The target is the zinc ribbon domain-containing protein from *Raoultibacter timonensis*, possibly just one domain of it. The binder is a nanobody, a single antibody domain that makes contact mostly through three loops: CDR1, CDR2 and CDR3. Everything here, structures and binding effects alike, is computed; nothing has been measured in a laboratory.

Target sequence: MTDLIMCQSCGMPLTDESRGTEADGSPSADYCSFCYQNGSFTQDLTMHEMLEINLQYIDQWNESIDTPMTVDEARAMLETVMPTWKRWQS

Starting binder sequence: EVQLVESGGGLVQTGGSLRLSCTASGSSFRLYSMGWYRQVPGTQYELVAGISFIALTAYEDSVKGRFTISRDNAKNTLYLQMNSLKPEDTGMYYCAGRNVKTNEESWGQGTQVTVSS

The two are predicted to dock like this:
Amino acid sequence: MTDLIMCQSCGMPLTDESRGTEADGSPSADYCSFCYQNGSFTQDLTMHEMLEINLQYIDQWNESIDTPMTVDEARAMLETVMPTWKRWQS
Amino acid sequence: EVQLVESGGGLVQTGGSLRLSCTASGSSFRLYSMGWYRQVPGTQYELVAGISFIALTAYEDSVKGRFTISRDNAKNTLYLQMNSLKPEDTGMYYCAGRNVKTNEESWGQGTQVTVSS
């Protein structure tokens, strides 16, 4: 019921406010509203394009952690994890 | 696998502040997306604030601008800074995490936050 679930496209935490929508308007179980609206993805991106978009926010991420990540560290973590997310599994 | 222990709850007056901490044991904390859940008596658990393994954050609308989630991977610690507290913030606050590779889930035992009018 109340599992911490992150967006299976971009990794954003899923709150009641951040969830995307299915075609019938119901909340998405898997995706945030940034990535997914009305039953479809908002952008037609490759995994690597989404990874680069995530990296553009690294300064904002580093505001929420005491030991900042370098771009190289963040890229390596995303390259390890993102292929396991539902959107990017082939 | 991590074990989570919360601290920092207590009694505070309306308008006050508290800082919750959640310390993780184990070797894989940085692979967890983390969050603070709360349960108000008679309600279901709700995710108040979440922070992904790469520090993407999201908040419920009712706490935006008042609560700040953060993490320190070197100390295996998750924080929640709670400002401008209101009586409706009263509840049991749980630290929780999900391993982003394995989907293994962990929960703390909770810490009580009580906001008096």

Residues are numbered sequentially along each chain as shown.

In the starting model, CDR2 supplies most of the greasy contact. F53, I54, A55 and L56 lie against the target's M6, M12, W61, M77, L78, V81 and W85, while S52 and A58 rest on P13. CDR3 works nearer the target's N-terminus, where R98 hydrogen-bonds to the backbone of L4. Framework residue Y37 also bonds to that backbone. The binder's E60, D61 and D72 sit close to the target's acidic D16, E17 and D66, an awkward match of like charges.

Each round changes the running best, the strongest predicted design so far. A change is carried forward only if the prediction improves. Try guessing each result from the chemistry before reading on.

**Round 1: positions 50 and 51**

The swaps are G to T at position 50 and I to T at position 51, both in CDR2. In the starting design, G50 lightly touches the target's P13, and I51 lightly touches P13 and S64. It seems that this pair, when placed in the running best, is predicted to be unfavorable to binding. The starting design remains the running best. The model finds no reliable placement for either threonine, so there are no new contacts to read. One plausible reason is that threonine adds bulk at 50 and polarity at 51.

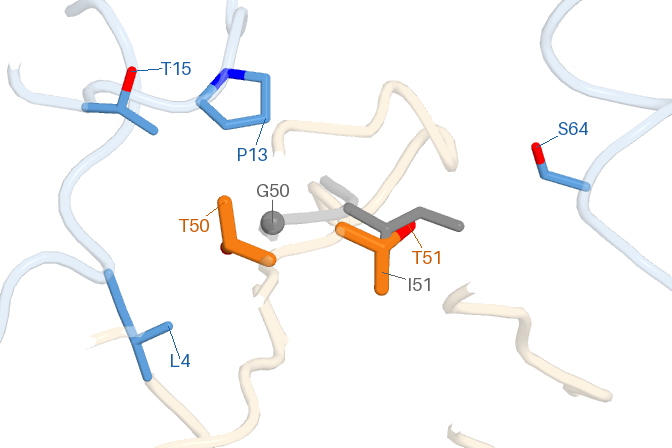
Close-up of G to T at position 50 and I to T at position 51, with target residues L4, P13, T15 and S64; old side chains are gray, new ones orange and target residues blue. These views use one predicted model apiece and draw its polar contacts as dashes; a bond that most other predictions lack is treated as absent in the text.

**Round 2: positions 56 and 98**

The swaps are L to P at position 56 in CDR2 and R to S at position 98 in CDR3. L56 packs against the target's M12 and W61; R98 hydrogen-bonds to the backbone of L4. Here's the takeaway for L56P with R98S: predicted binding improves by a large margin, and the pair is carried forward. P56 keeps both of its predecessor's contacts, while S98 only grazes L4 and I5. Elsewhere, S52 gains a hydrogen bond to the backbone of G11, and Y37 loses its bond to L4. These mixed changes don't clearly explain so large a gain, and the two swaps can't be separated.

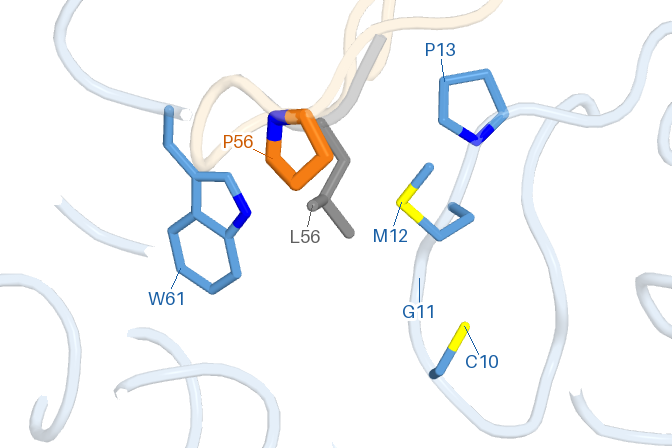
Close-up of L to P at position 56, with target residues C10, G11, M12, P13 and W61.

**Round 3: position 98**

The swap is S to P at position 98. S98, in CDR3, makes only light contact with the target's L4 and I5. For the S98P variant, predicted binding to the target deteriorates sharply, so S98 stays. The model has no dependable position for P98. Proline is rigid and may not suit this stretch of the loop, though the contacts cannot confirm it.

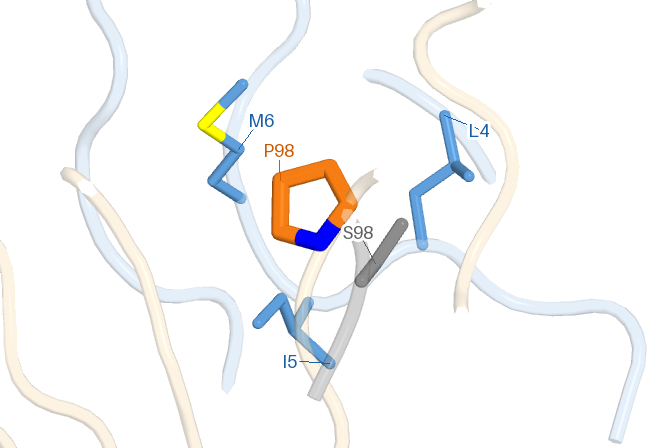
Close-up of S to P at position 98, with target residues L4, I5 and M6.

**Round 4: positions 33 and 98**

The swaps are S to N at position 33 in CDR1 and S to R at position 98. S33 brushes the target's I5 and M6, and S98 brushes L4 and I5. Basically, this pair pushes predicted binding steeply downward, and the running best is unchanged. Neither new side chain is placed with confidence. Both are larger than serine, so crowding is possible, but the model doesn't show which one matters.

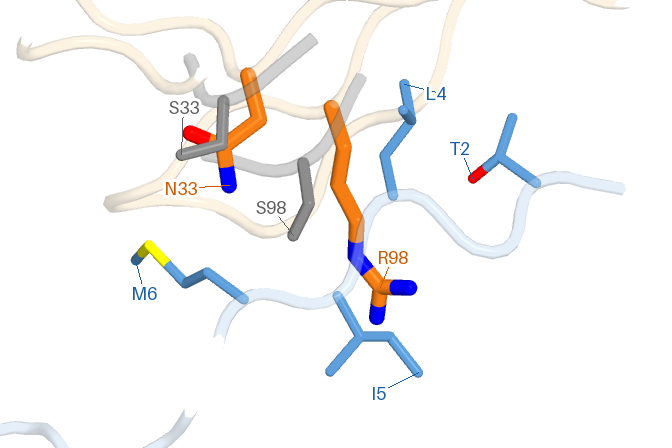
Close-up of S to R at position 98 and S to N at position 33, with target residues T2, L4, I5 and M6.

**Round 5: positions 33, 55 and 56**

The swaps are S to N at position 33, A to G at position 55 and P to L at position 56. S33 lightly touches the target's I5 and M6, A55 packs against W61 and I65, and P56 lies on M12 and W61. It seems that this trio, when placed in the running best, is predicted to be favorable to binding, and all three are carried forward. N33 now packs on M6, and L56 reaches G11 as well as M12 and W61. G55 keeps only light contact. Y37 regains its hydrogen bond to L4, while S52 loses its bond to G11. Leucine's greasy side chain suits M12 and W61, but the gain belongs to the set.

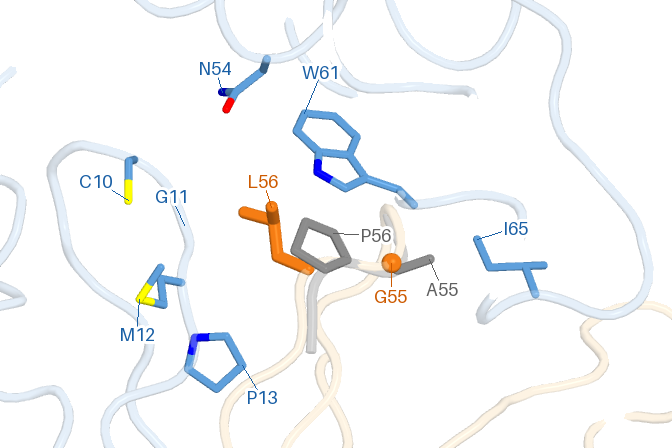
Close-up of P to L at position 56 and A to G at position 55, with target residues C10, G11, M12, P13, N54, W61 and I65.

**Round 6: position 105**

The swap is E to Q at position 105, in CDR3, where E105 just touches the target's L4. Here's the takeaway for E105Q: predicted binding improves, and Q105 is carried forward. The new side chain packs on D3 and hydrogen-bonds to the backbone of L4. The likely reason is charge: glutamine is nearly the same size as glutamate but brings no negative charge close to acidic D3.

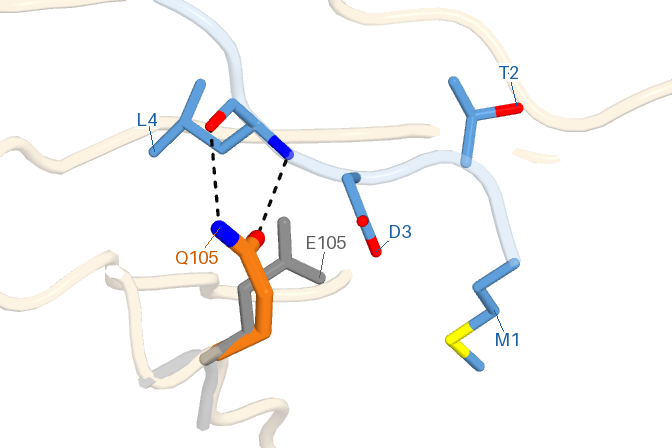
Close-up of E to Q at position 105, with target residues M1, T2, D3 and L4.

**Round 7: positions 58 and 105**

The swaps are A to V at position 58 in CDR2 and Q to N at position 105. A58 packs on the target's P13; Q105 packs on D3 and bonds to the backbone of L4. For the A58V and Q105N variant, predicted binding to the target falls far below the running best, which keeps its place. Neither new residue has a confident position. Valine is bulkier than alanine and asparagine is shorter than glutamine, so either could contribute.

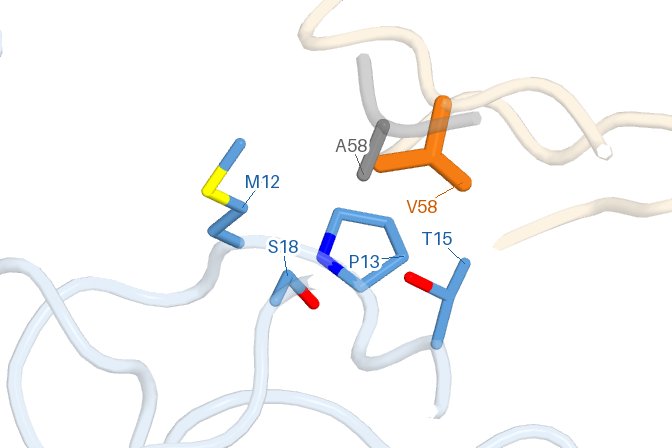
Close-up of A to V at position 58, with target residues M12, P13, T15 and S18.

**Round 8: positions 30 and 58**

The swaps are R to A at position 30 in CDR1 and A to K at position 58. R30 only skims the target's M77, while A58 rests on P13. Basically, this pair pushes predicted binding far downward, and neither swap is kept. The model can't place either residue reliably. Lysine is much longer than alanine and may not fit beside P13, but the R30 change is mixed into the result.

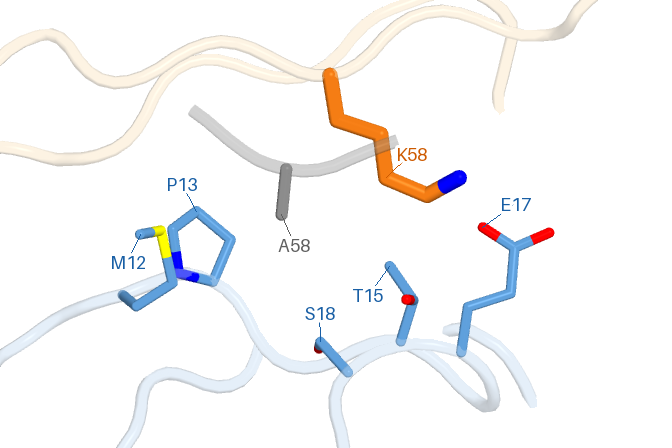
Close-up of A to K at position 58, with target residues M12, P13, T15, E17 and S18.

**Round 9: positions 33, 53 and 58**

The swaps are N to R at position 33, F to L at position 53 and A to P at position 58. N33 packs on the target's M6, F53 on M77 and V81, and A58 on P13. It seems that this trio, when placed in the running best, is predicted to be strongly unfavorable to binding. The running best stands. With no trustworthy placement for any of the three, the contacts can't assign the blame.

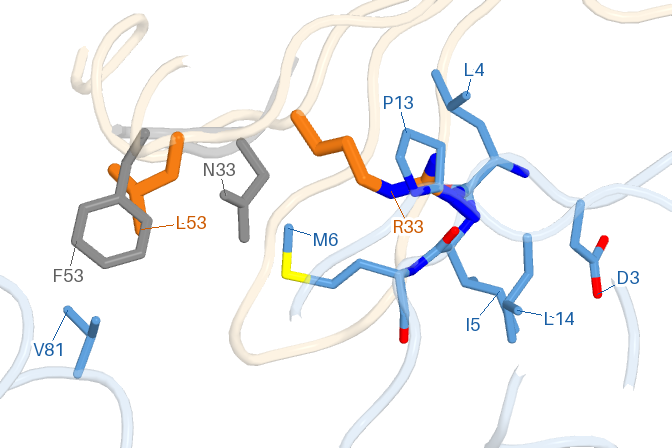
Close-up of F to L at position 53 and N to R at position 33, with target residues D3, L4, I5, M6, P13, L14 and V81.

**Round 10: positions 53 and 54**

The swaps are F to G at position 53 and I to L at position 54, both in CDR2. F53 packs on the target's M77 and V81; I54 packs on W61, M69 and L78. Here's the takeaway for F53G with I54L: predicted binding holds about steady, so the running best is retained. G53 makes only light contacts, but L54 packs on M69, A74, M77 and L78. Leucine's greasy contacts may offset the lost phenylalanine.

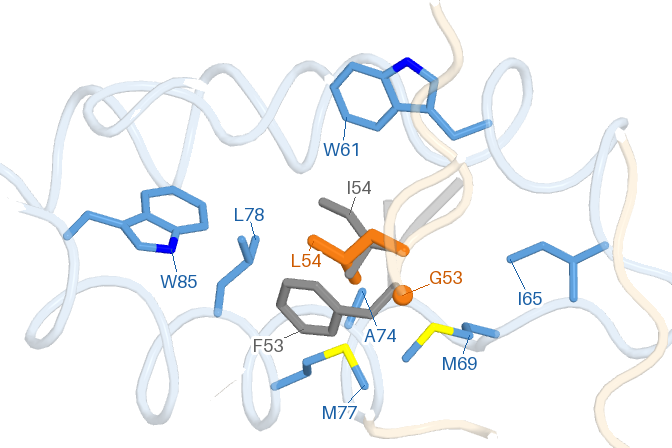
Close-up of I to L at position 54 and F to G at position 53, with target residues W61, I65, M69, A74, M77, L78 and W85.

**Round 11: positions 33 and 54**

The swaps are N to S at position 33 and I to M at position 54. N33 packs on the target's M6, and I54 on W61, M69 and L78. For the N33S and I54M variant, predicted binding to the target deteriorates greatly, and both original residues stay. S33 still packs on M6, and M54 trades W61 for A74. Y37 loses its hydrogen bonds to the backbone of T2 and L4, which may account for part of the drop.

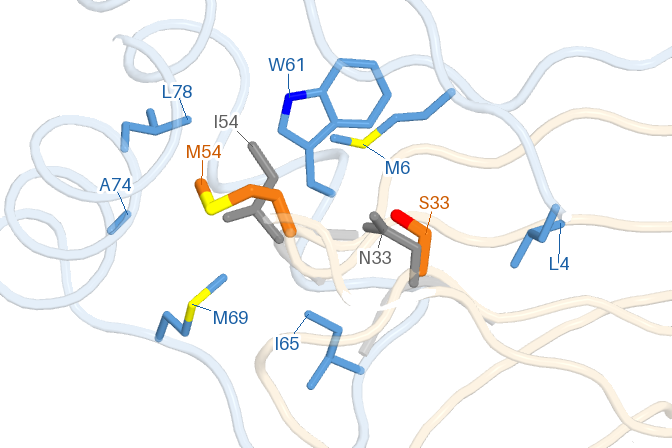
Close-up of I to M at position 54 and N to S at position 33, with target residues L4, M6, W61, I65, M69, A74 and L78.

**Round 12: position 35**

The swap is G to Y at position 35, in CDR1, where G35 lightly touches the target's L4. Basically, G35Y pushes predicted binding far downward, so the glycine remains. Y35 does pack on L4, but Y37 loses its hydrogen bond there, L47 loses its packing on L4, and Y59's backbone gives up its bond to T15. The large ring probably crowds out neighbors that were doing useful work.

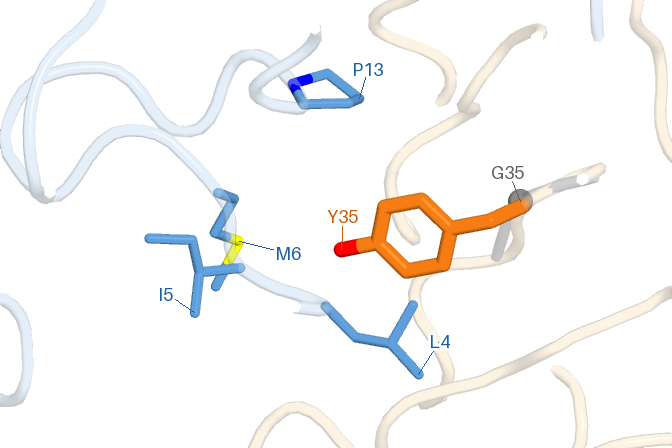
Close-up of G to Y at position 35, with target residues L4, I5, M6 and P13.

**Round 13: positions 98 and 99**

The swaps are S to R at position 98 and N to S at position 99, both in CDR3. S98 packs on the target's L4; N99 has no steady contact. It seems that this pair, when placed in the running best, is predicted to be favorable to binding, and both swaps are carried forward. R98 forms a salt bridge with D3, hydrogen-bonds to the backbone of L4 and packs on L4. S99 still touches nothing steadily. Opposite charges make R98 a natural partner for D3, though the swaps are not tested apart.

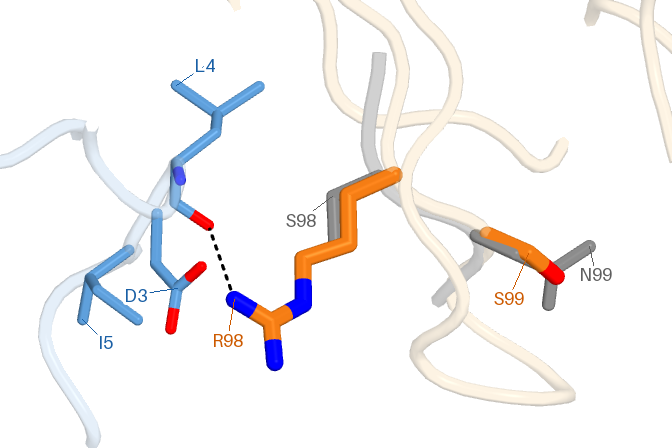
Close-up of S to R at position 98 and N to S at position 99, with target residues D3, L4 and I5.

**Round 14: positions 55, 58 and 99**

The swaps are G to A at position 55, A to I at position 58 and S to N at position 99. G55 lightly touches the target's W61, S64 and I65, A58 packs on P13, and S99 has no steady contact. Here's the takeaway for this trio: predicted binding deteriorates severely, and the running best is kept. A55 packs on W61 and I65, and I58 on L4, P13 and T15, yet the whole binder shifts. L47 loses L4 and T15, and Y37 loses its bond to D3. Isoleucine's extra bulk may contribute to the shift.

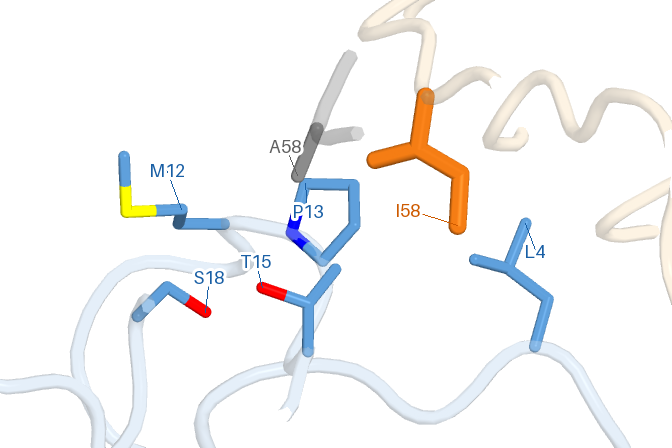
Close-up of A to I at position 58, with target residues L4, M12, P13, T15 and S18.

**Round 15: positions 54 and 105**

The swaps are I to G at position 54 and Q to E at position 105. I54 packs on the target's M69 and L78; Q105 packs on D3 and L4 and bonds to the backbone of T2 and L4. For the I54G and Q105E variant, predicted binding to the target drops a long way, so neither is adopted. G54 has only light contacts and E105 no steady ones. Glycine has no greasy side chain to offer, and glutamate brings back a negative charge near D3.

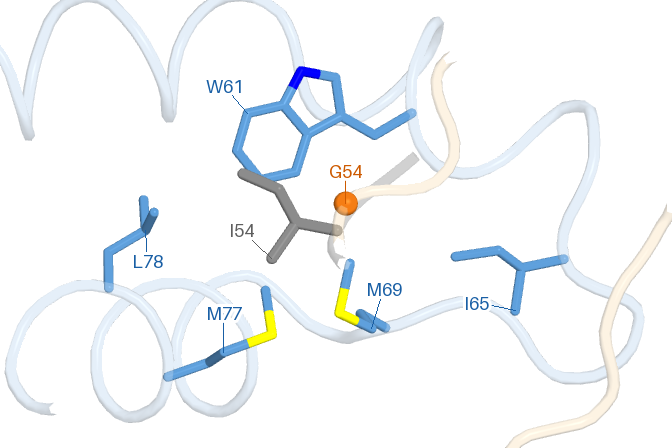
Close-up of I to G at position 54, with target residues W61, I65, M69, M77 and L78.

**Round 16: positions 33, 58 and 98**

The swaps are N to S at position 33, A to R at position 58 and R to I at position 98. N33 packs on the target's M6, A58 on P13, and R98 pairs with D3 while also holding L4. Basically, this trio pushes predicted binding sharply downward, and the running best survives intact. S33 makes only light contact, R58 moves to M12 and S18, and I98 packs on L4 and M6. Isoleucine cannot replace the salt bridge to D3, a likely part of the loss.

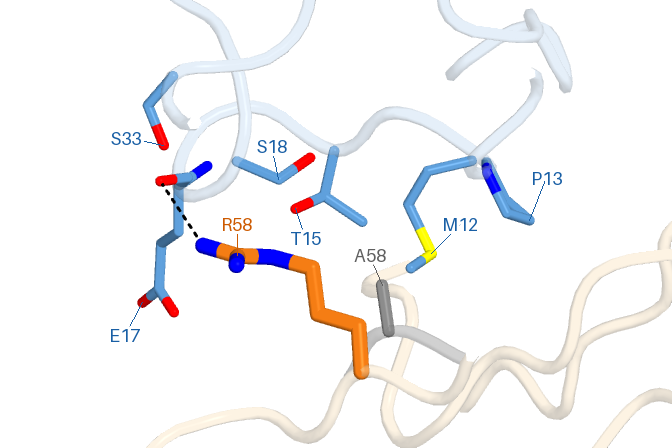
Close-up of A to R at position 58, with target residues M12, P13, T15, E17 and S18.

**Round 17: position 55**

The swap is G to N at position 55, where G55 lightly touches the target's W61, S64 and I65. It seems that G55N, when placed in the running best, is predicted to be unfavorable to binding, so G55 stays. N55 packs on W61, but I51, S70 and R71 all lose contacts with S64. The larger side chain probably disturbs its neighbors more than it helps.

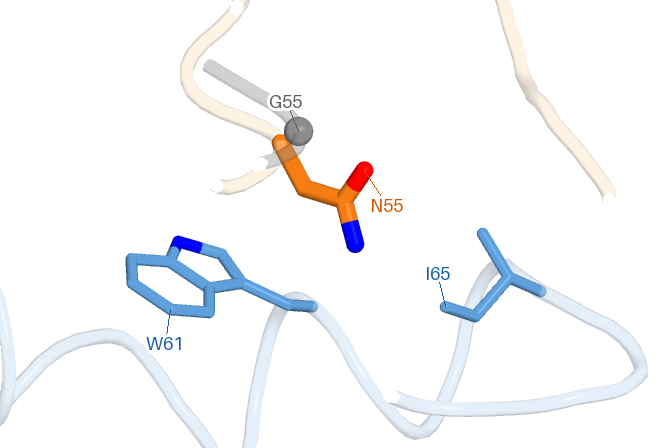
Close-up of G to N at position 55, with target residues W61 and I65.

**Round 18: positions 33 and 105**

The swaps are N to D at position 33 and Q to E at position 105. N33 packs on the target's M6; Q105 packs on D3 and L4 and bonds to the backbone of T2 and L4. Here's the takeaway for N33D with Q105E: predicted binding deteriorates, and the running best is unchanged. D33 still packs on M6. E105 keeps its bond to L4 but loses the one to T2, and its negative charge now sits near D3. That repulsion is a likely contributor.

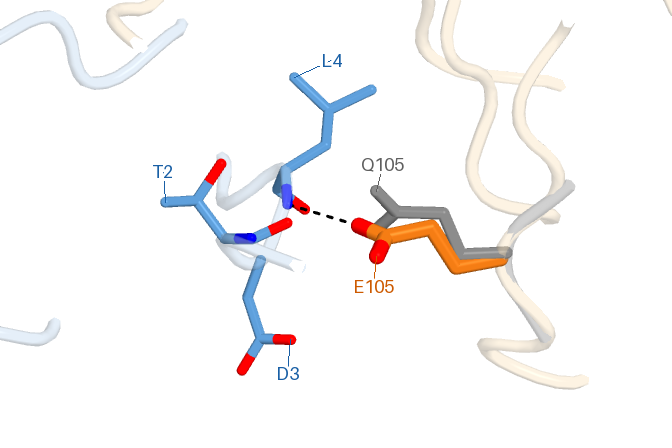
Close-up of Q to E at position 105, with target residues T2, D3 and L4.

**What this target wants from a binder**

The overall best is the design from round 13, predicted to bind far better than the start. It differs from the start by N33, G55, S99 and Q105; positions 56 and 98 have returned to their original L and R.

Final binder sequence: EVQLVESGGGLVQTGGSLRLSCTASGSSFRLYNMGWYRQVPGTQYELVAGISFIGLTAYEDSVKGRFTISRDNAKNTLYLQMNSLKPEDTGMYYCAGRSVKTNEQSWGQGTQVTVSS

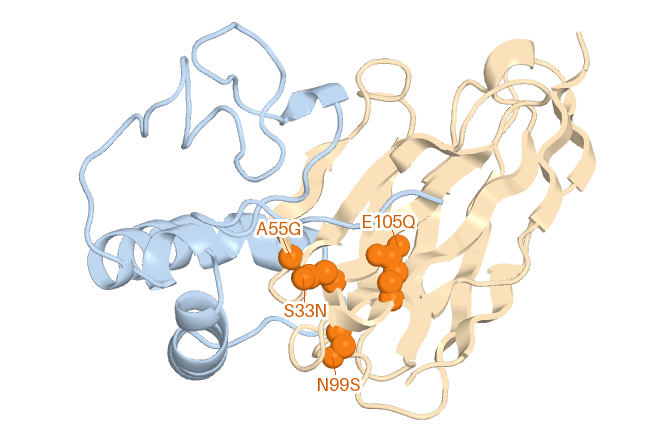
The whole final complex, with the target in pale blue, the binder in pale orange and the side chains that differ from the start as orange spheres.

Near the target's N-terminus, the predictions favor side chains that suit acidic D3 and the backbone around it. At 105, uncharged glutamine is the clearest case: it helps on its own, and both sets that restore glutamate lose ground. At 98, arginine suits the final design, with its positive charge facing D3. Context matters, though, since serine arrived there in a winning pair and an earlier return to arginine failed alongside N33. Proline at 98 fares badly on its own.

In CDR2, the predictions favor greasy side chains at 54 and 56, facing W61, M69, L78 and M12. Leucine may stand in for isoleucine at 54, while glycine and methionine appear there only in losing sets. F53 looks less essential, since glycine is tolerated there alongside L54. Positions 50 and 51 are best left as glycine and isoleucine, though they were changed only together.

Some positions want very little. Glycine is favored at 35 and 55, where tyrosine and asparagine respectively do harm on their own. Alanine is favored at 58 beside P13: valine, lysine, proline, isoleucine and arginine all appear in heavily losing sets, though never alone. Asparagine at 33 packs on M6 and belongs to the best design, but its own effect is never isolated.

What to avoid, then, is negative charge near D3 and added bulk at 35, 55 or 58. The acidic E60, D61 and D72 still face the target's own acids, D16, E17 and D66. No round changes them, so whether neutral or positive replacements would help remains an open question.